Reading a designed binder against a HEPN domain, one variant at a time

The target is a HEPN domain-containing protein, and the binder is a 75-residue minibinder. Every structure and every verdict on binding here is computed; none has been measured in a laboratory.

Target sequence: MENPHAYRLVMNSYLSCPYDLVRSKESLQCAKRISLQNFINSVIKGFFSKPRKEHHVLALLKMVDTYRRDLKRSVFDSTMEYTIALATLTDHFLQITCDYIEEGNQTHVERDNGLIINQYNGNQYSVKKLLTEVDEELSLIYAKEVCVELQKSFRCLPDVIELIDMMNGDRHLYFPSEDGNDQSDFIYYSRPLVEKEINRICS

Starting design: RRRRRRRIRAFAEEVSSGSSPSSSDVKEIIRERLEGEENSEAREILEFLLEMLDDDDGDDPTYLVFIELILYRVF

This is the structural model for those sequences.
């Protein structure tokens, strides 16, 4: 990269939607993943753009309703698949949002890449990204690029990178190693999103 | 989890086949719940769902699944 500005734009585009830069052998599947990722990114950016006092379930639901209109049915194999995808994403958004509200952490969403960054203890960071689908190869590459981005922006590694597969609800957690031999080494594990009671409004 | 995804698919199939409550039935359920609801955020959510059901998208099976999911998960 001879132009550092252009390199940064390409990197932010990748972090925003990694599916956009992958050459697709199945163009409909690529278009679907890109469309779903753009929808996910829009909902998250819209929700977190509100003041913290407005971070509640209704605000999330309004963002889902607003941006679902941009989620075109034509990129899906059928209306049934579109219906299932929208319902699945909404259910996972509700669970993630309830976890966030309960935690009470200071959270910031990067506009250019959609990373959800929590800062704590001054200079410690955790990073979360909601991805349409996560496979093992994609997640490792993505986690490495998150580390590069945080080194540039905050001059440190995140304590944990959490990649959430929004279609199946699996959480992929990467803990960067400080061994120094390869800055991309991680301790890894995965676990599902915990189904929680969302009815605290009604209690 | 895969159990949760199977439940959503089964529900979407029931709505598409006409086996689950109609838009009119869901509106009546929401109105009855709203009459007894004193929590202001819960009332705002119920009113939001009614507004969604009152437009053209309220008759769309995709939209009905979305609204019924919200009722199931939140209430």
């Amino acid at each position: 990269m001879e132009n550092p500005h252009a390199y940064r734009l390409v990197m932010n585009s990748y972090l925003s939607c990694p599916y956009d830069l992958v050459r697709s052998k199945e163009s409909l599947q690529c278009a679907k993943r890109i469309s779903l990722q753009n929808f996910i990114n829009s909902v998250i950016k819209g929700f977190f753009s509100k003041p913290r006092k407005e971070h509640h379930v209704l605000a999330l639901l309004k963002m889902v309703d607003t941006y679902r209109r941009d989620l075109k049915r034509s990129v899906f194999d059928s209306t049934m698949e579109y219906t299932i995808a929208l319902a699945t994403l909404t259910d996972h958004f509700l669970q993630i949002t309830c976890d966030y509200i309960e935690e009470g952490n200071q959270t910031h969403v990067e506009r250019d890449n959609g990373l959800i960054i929590n800062q704590y203890n001054g200079n410690q960071y955790s990073v979360k990204k909601l991805l349409t689908e996560v496979d093992e190869e994609l997640s490792l590459i993505y986690a490495k690029e998150v580390c590069v981005e945080l080194q540039k922006s905050f001059r440190c590694l995140p304590d944990v990178i959490e990649l959430i597969d929004m279609m199946n609800g699996d959480r992929h957690l990467y803990f960067p190693s400080e061994d120094g031999n390869d800055q991309s080494d991680f301790i890894y594990y995965s676990r599902p999103l915990v189904e929680k009671e969302i009815n605290r409004i009604c209690s | 989890r895969r159990r949760r995804r199977r439940r959503i698919r089964a529900f979407a199939e029931e709505v598409s086949s006409g086996s689950s409550p109609s838009s009119s039935d869901v509106k009546e359920i929401i109105r009855e719940r709203l009459e007894g609801e004193e929590n202001s955020e819960a009332r705002e959510i119920l009113e939001f769902l009614l507004e969604m059901l009152d437009d053209d998208d309220g008759d769309d099976p995709t939209y009905l699944v979305f609204i019924e999911l919200i009722l199931y998960r939140v209430f």

How does the starting design sit? Binder helices 1, 3 and 4 lie against a largely helical face of the target. Helix 1 is rich in arginine: binder R4 forms a salt bridge with target D91, R7 with target E195 and R9 with target E81, while I8 packs between them on target I84 and A87. Helix 3 presents I45 and F48 to a greasy patch around target V57, L58 and L61. Helix 4 lays F66, L69 and I70 along target V64, A87, T90 and L61, and its R73 pairs with target D91 and E195. In the loop before helix 4, binder D60 forms a salt bridge with the target's own R73.

Each variant below is built on the working design, the best one so far, and is compared with it.

1. What happens when the first and last residues both become aromatic, R1F + F75W? Prediction: the modelled interface deteriorates, and the working design stays as it is. Binder R1, in the loop before helix 1, only grazes target N168 and P192. F1 finds more to touch, packing on target H92, Q95 and G169. W75, like F75, has no steady contact. Elsewhere, the salt bridge between binder D60 and target R73 disappears. Losing that charge pair may outweigh the new aromatic contact, though the two swaps are not separated.

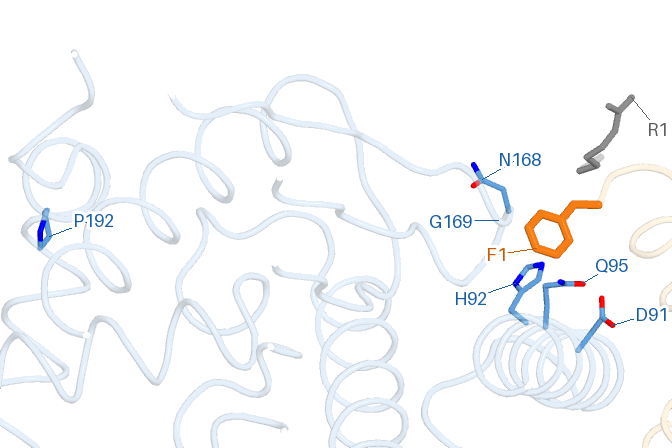
Close-up of R1F near target H92, Q95 and G169, with the old side chain in gray, the new one in orange and the target's residues in blue. Throughout, dashed lines are the polar contacts of just the one model drawn; the text counts only contacts that most of the models share.

2. What if two interface positions change character, R5H in helix 1 and F48E in helix 3? Prediction: the variant is expected to hurt binding badly, so it is set aside. In the working design, R5 hydrogen-bonds through its side chain to the backbone of target M167, and F48 packs on target L58, L61, K62 and D65. The variant has no dependable placement on the target, so its new contacts cannot be read. A likely reason is that a charged glutamate suits the leucines poorly and sits near the acidic D65, but R5H may contribute.

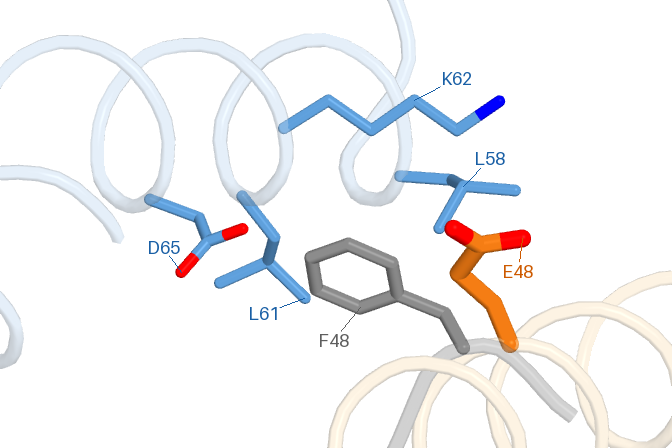
Close-up of F48E beside target L58, L61, K62 and D65.

3. What does R1G + E41L do, one swap in the leading loop and one in helix 3? Prediction: the modelled interface improves, and this variant becomes the working design. G1 still only grazes target N168. E41 had a side-chain hydrogen bond to the backbone of target V57 and packed on I201; L41 gives these up and packs on target H56 and L58. Binder V74 also gains a contact with target L94. A greasy side chain plausibly suits the L58 patch better than a charged one, though the gain belongs to the pair.

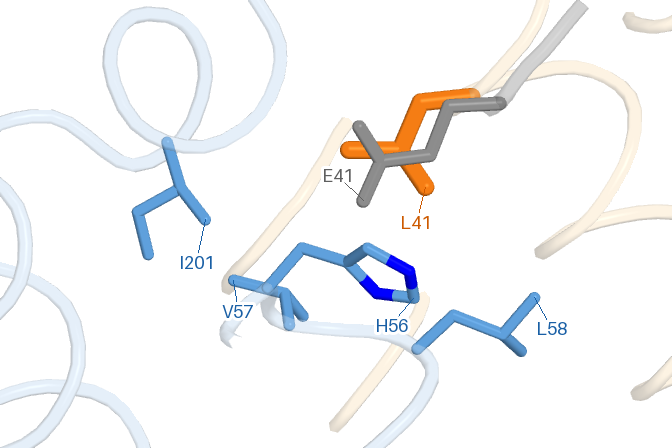
Close-up of E41L near target H56, V57, L58 and I201.

4. Can the working design take three changes of charge, G1E + E13K + D60W? Prediction: the modelled interface deteriorates sharply, and the swaps are not kept. E1 gains a hydrogen bond to target H92 but sits close to target D91, which carries the same charge. K13 packs on target M80, which E13 only brushed. W60 finds no steady partner, so the salt bridge to target R73 is gone. Contacts also thin out at binder F66 and R73. The lost charge pair and the new repulsion both fit the result, but neither can be singled out.

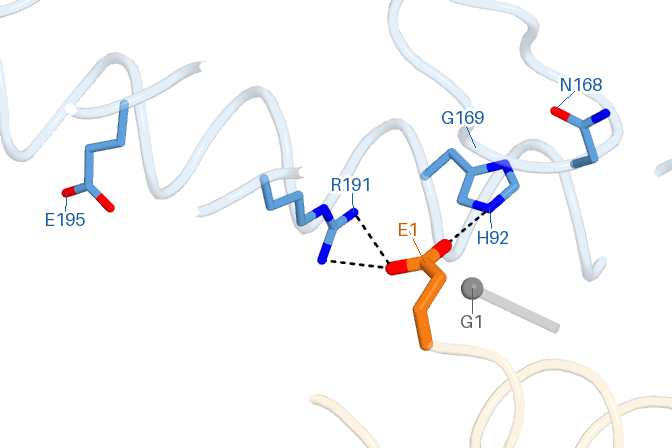
Close-up of G1E near target H92, N168, G169, R191 and E195.

5. How does the design respond to F48P in helix 3 with V65I in helix 4? Prediction: binding is expected to suffer heavily, and the working design stands. F48 packs on target L58, L61, K62 and D65, while V65 packs on target T83. With both swapped, no trustworthy pose emerges. Proline is a poor fit inside a helix and lacks phenylalanine's broad aromatic ring, which probably matters more than the small step from valine to isoleucine, but this variant cannot prove it.

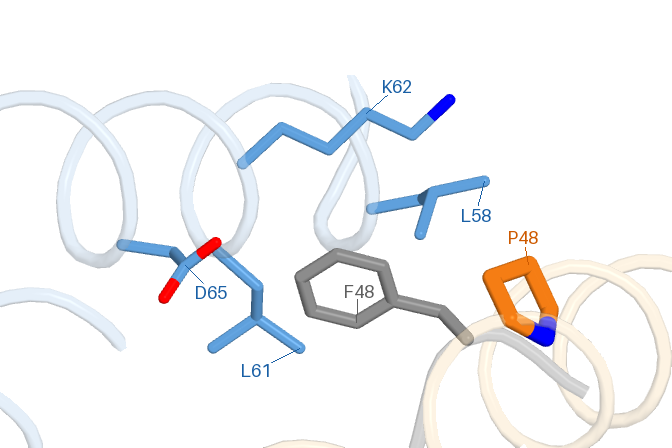
Close-up of F48P laid onto the earlier design's pose, with target L58, L61, K62 and D65.

6. What follows from S16G + L69E + R73K, one swap in helix 1 and two in helix 4? Prediction: a large loss for the modelled interface, and nothing is carried forward. S16 hardly meets the target, and G16 does not meet it steadily. L69 packs on target A87, T90 and D91; E69 keeps only D91, an acid facing an acid. K73 holds its salt bridge with D91 and its hydrogen bond to Q95, but loses the one to the backbone of K196. The acidic swap looks the more damaging, as an inference only.

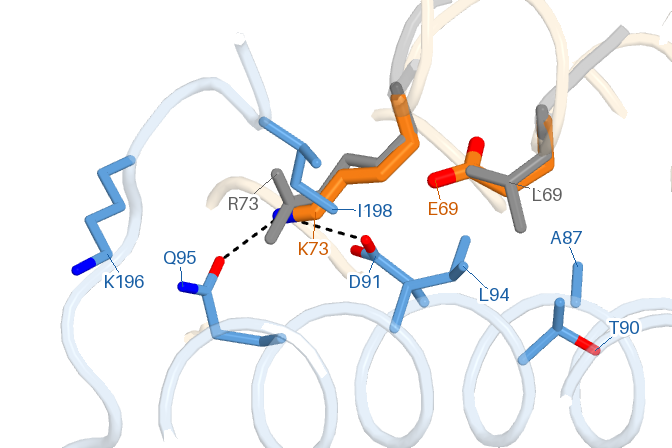
Close-up of R73K and L69E near target A87, T90, D91, L94, Q95, K196 and I198.

7. What if helix 1 takes I8N + E13D while helix 3 takes L41I? Prediction: the variant is expected to hurt binding severely, and it is dropped. I8 packs on target I84, A87 and D91, E13 only brushes target M80, and L41 packs on target H56 and L58. The changed design has no reliable pose, so which contacts survive is unknown. The polar asparagine in a greasy pocket is the most obvious suspect, but the three swaps arrive together.

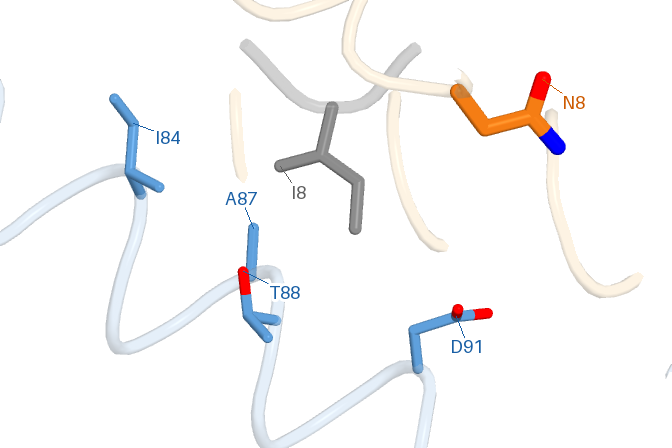
Close-up of I8N laid onto the earlier design's pose, with target I84, A87, T88 and D91.

8. Does the interface accept L41W + F66L + R73H, which reshapes helices 3 and 4? Prediction: it deteriorates greatly, and the working design is unchanged. W41 keeps target H56 but loses L58. L66 keeps target L86 and T90 but loses V64. H73 touches only target L94, where R73 had a salt bridge with D91 and hydrogen bonds to Q95 and the backbone of K196. Histidine is shorter and usually less charged than arginine, which may explain much of the loss, but every swap here costs something.

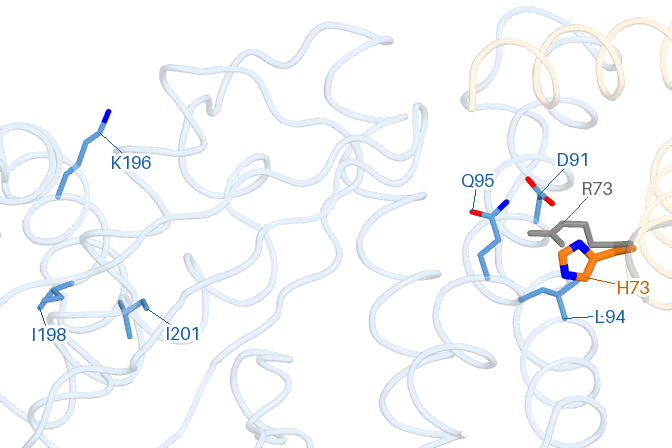
Close-up of R73H near target D91, L94, Q95, K196, I198 and I201.

9. What comes of S17A + M52K + L71F, spread over helices 1, 3 and 4? Prediction: the modelled interface improves, and this variant becomes the working design. Positions 17 and 71 have no steady target contact before or after. M52 packs on target D65; K52 forms a salt bridge with it, despite lying close to the like-charged target R69. Binder I70 gains target T90, while Y63 loses a hydrogen bond to target R68. Opposite charges meeting at D65 offer a sensible reason, although the swaps are not tested singly.

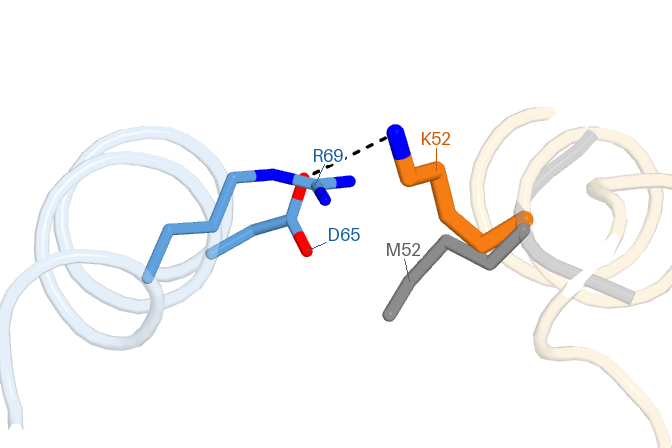
Close-up of M52K near target D65 and R69.

10. Where do A12V, F48W and D59E leave the design? Prediction: roughly level with the working design, which therefore stays. V12 packs on target T83 and I84, which A12 only grazed. W48 keeps all of F48's partners: target L58, L61, K62 and D65. E59, like D59, has no steady contact. Some packing is lost around binder E44, L69 and R73. Tryptophan is also large and aromatic, which may be why it can stand in here.

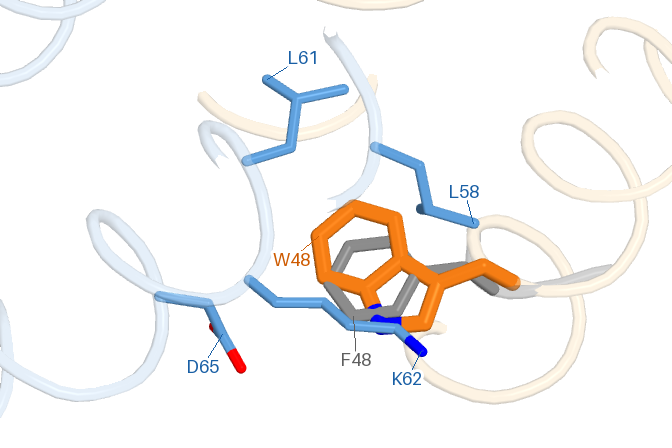
Close-up of F48W near target L58, L61, K62 and D65.

11. And if D59 is left alone, so that only A12V + F48W remain? Prediction: again about even, and again the working design is kept. V12 and W48 make the same contacts as before. Binder D57 gains a salt bridge with target R69 and F66 reaches D65, while R4 and L69 stop packing on target D91 and E44 leaves L58. Gains and losses seem to balance. Since the result matches with and without D59E, that swap has no visible effect in this setting.

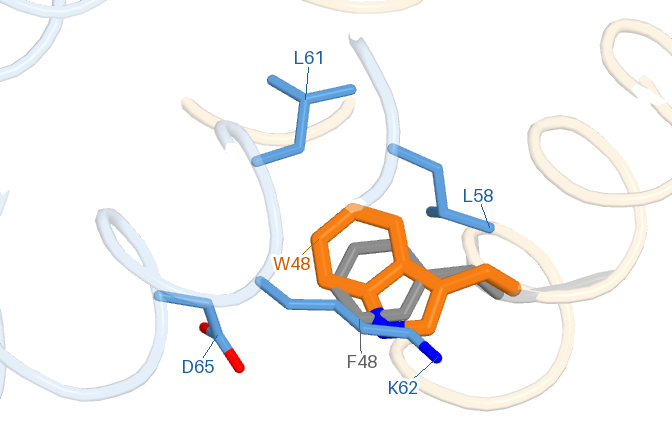
Close-up of F48W, made without D59E, near target L58, L61, K62 and D65.

12. Is leucine or valine to isoleucine a harmless change in helix 4, as in L69I + V74I? Prediction: the modelled interface deteriorates, and the swaps are not adopted. I69 keeps target A87 but loses T90 and D91. I74 holds target L94 and adds I198. The salt bridge between binder D60 and target R73 also drops out. Isoleucine is as greasy as leucine but branches differently, so shape rather than polarity may be at fault at position 69.

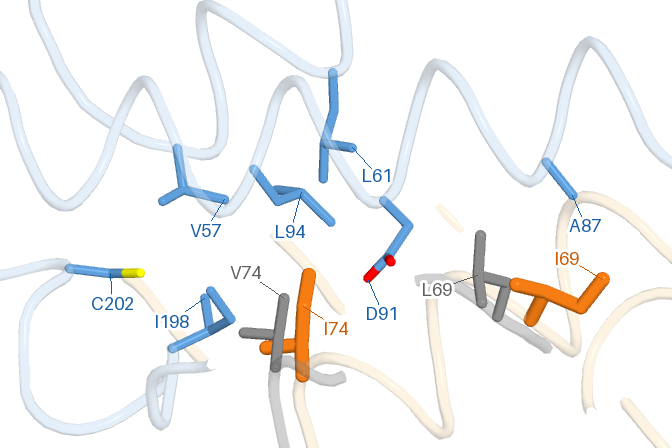
Close-up of V74I and L69I near target V57, L61, A87, D91, L94, I198 and C202.

13. What if R4H + A12L alter helix 1 and I45K alters helix 3? Prediction: a heavy loss is expected, and the working design remains. R4 forms a salt bridge with target D91 and packs on E195, A12 only grazes its neighbours, and I45 packs on target V57 and L58. The variant gives no pose worth trusting. Weakening a positive charge beside two acids and placing a lysine against greasy residues both seem unfavourable, but their shares are unknown.

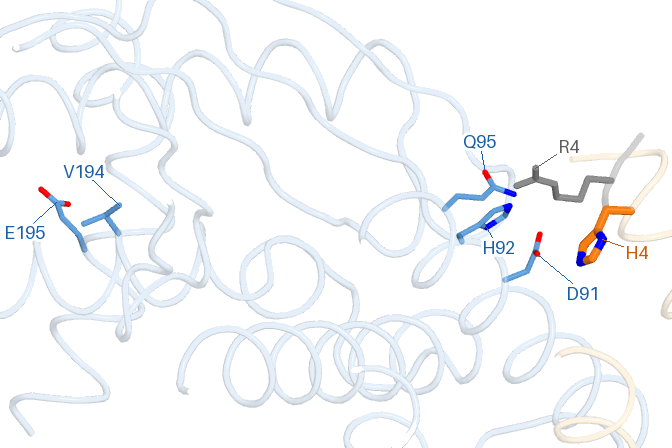
Close-up of R4H near target D91, H92, Q95, V194 and E195.

14. How does the design fare with L41I + E44A in helix 3 and F66Y in helix 4? Prediction: the variant is expected to hurt, though less drastically than some, and it is not kept. I41 holds target H56 but exchanges L58 for C202. A44, with its smaller side chain, leaves L58 almost untouched. Y66 keeps all three of F66's partners: target V64, L86 and T90. Thinner cover over L58 is the plainest explanation, and it involves two of the swaps.

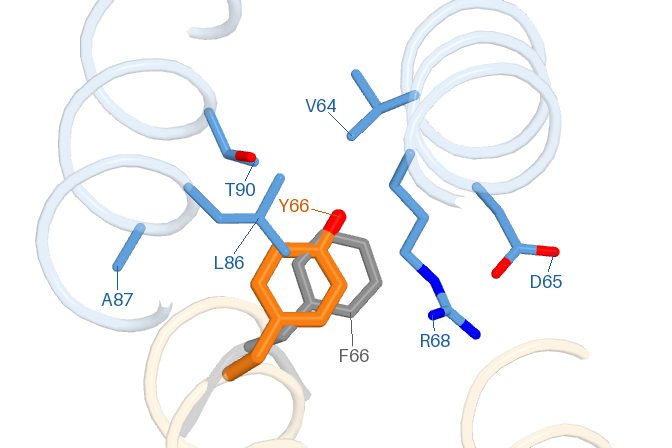
Close-up of F66Y near target V64, D65, R68, L86, A87 and T90.

15. What does R9G + F48Y do to helices 1 and 3? Prediction: the modelled interface deteriorates by a wide margin, so the working design holds. G9 has no side chain to form R9's salt bridge with target E81. Y48 packs on target L58 and K62 and hydrogen-bonds to D65, but no longer packs on L61. Binder R4 also loses target D91, while R5 gains a salt bridge with E197. The missing arginine charge is a reasonable cause, but tyrosine's part is unresolved.

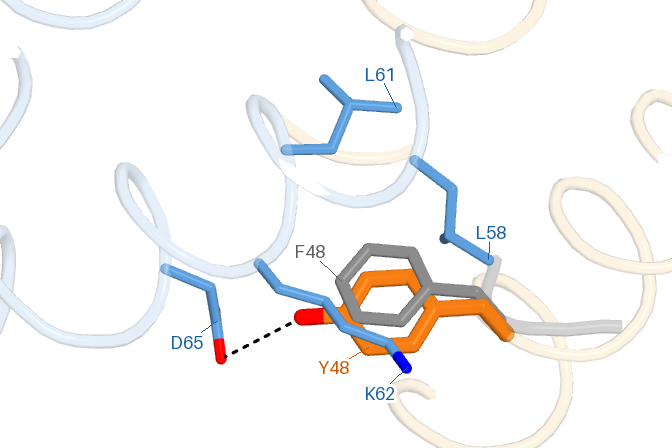
Close-up of F48Y near target L58, L61, K62 and D65.

16. Can helix 1 trade charge for an aromatic ring while helix 4 turns polar, R7F + I70N? Prediction: binding is expected to be hurt badly, and neither swap is carried on. F7 finds no steady partner, so R7's salt bridge with target E195 vanishes. N70 still packs on target L61 but loses T90. The pairing of binder D60 with target R73 goes too. Lost charge pairing and a polar group against a leucine both fit, without being separable.

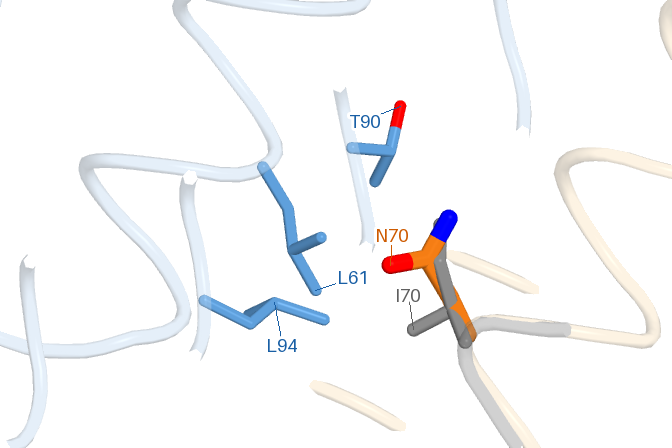
Close-up of I70N near target L61, T90 and L94.

17. What becomes of N39Q + F48N + R73E, in a loop, helix 3 and helix 4? Prediction: a severe loss for the modelled interface, and the working design stays. N39 hydrogen-bonds through its side chain to the backbone of target C202, F48 covers the leucine patch, and R73 pairs with target D91. No dependable placement results. Reversing the charge at 73 would set acid against acid, and asparagine is a poor greasy filler, but the blame cannot be divided.

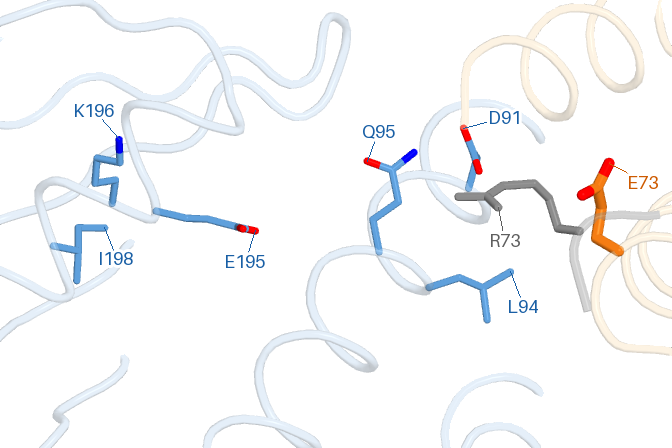
Close-up of R73E near target D91, L94, Q95, E195, K196 and I198.

18. Do the mild-looking swaps I8V + V65I + I70Q pass unnoticed? Prediction: no, the modelled interface deteriorates strongly, and the working design is retained. The whole binder shifts on the target. V8 only grazes target A87 and loses D91, while I65 and Q70 keep the packing partners of V65 and I70. The salt bridges from binder R9 to target E81 and from D60 to target R73 are lost. The smaller valine may anchor helix 1 less well, but the contacts do not show what starts the shift.

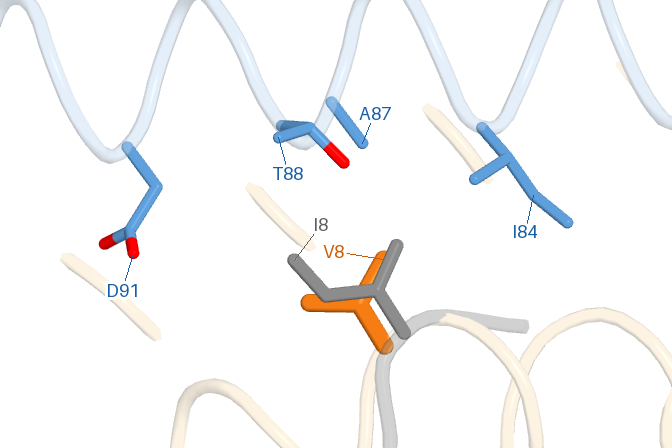
Close-up of I8V near target I84, A87, T88 and D91.

Which design, then, is predicted to be best? It is the one carrying R1G + E41L and then S17A + M52K + L71F, and it is expected to bind better than the starting design.

Final design: GRRRRRRIRAFAEEVSAGSSPSSSDVKEIIRERLEGEENSLAREILEFLLEKLDDDDGDDPTYLVFIELIFYRVF

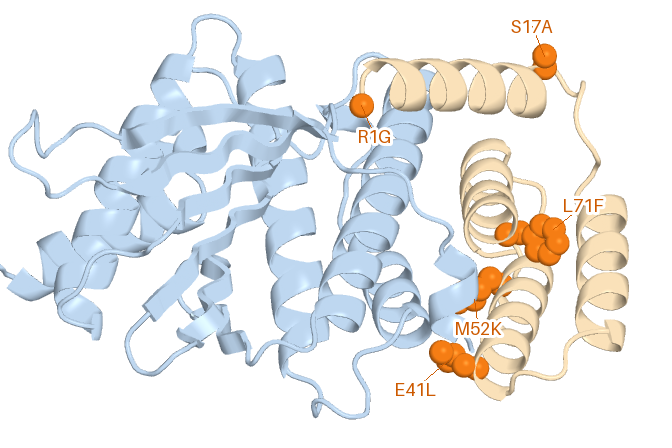
The whole final complex, with the target in pale blue, the binder in pale orange and the side chains that differ from the start shown as orange spheres.

What does this target want from a binder? The predictions favor three things: a greasy core, positive charge beside the target's acids, and negative charge opposite its arginine at 73.

For the core, position 48 favors a large aromatic side chain over target L58 and L61. Phenylalanine serves, and tryptophan holds level alongside A12V; glutamate, proline and asparagine all appear in variants with no dependable pose, and tyrosine in a poor one. Leucine suits position 41, while isoleucine and tryptophan there occur only in losing combinations. Positions 8, 45, 66, 69 and 70 also carry greasy contacts, and variants that make 8, 45, 69 or 70 polar or charged all fare far worse. Even gentle changes at 8 and 69 occur in variants that lose ground.

For charge, arginine is favored at binder positions 4, 7, 9 and 73, facing target D91, E195 and E81. Lysine, histidine and glutamate at 73 all sit in much weaker variants. Lysine at 52 fits target D65, and aspartate at 60 is worth keeping for target R73.

What should be avoided? Acidic side chains near target D91, polar ones against the leucines, and swaps that strip out a salt bridge. Most of these swaps came in company, so each lesson is a lead to test singly, not a settled rule.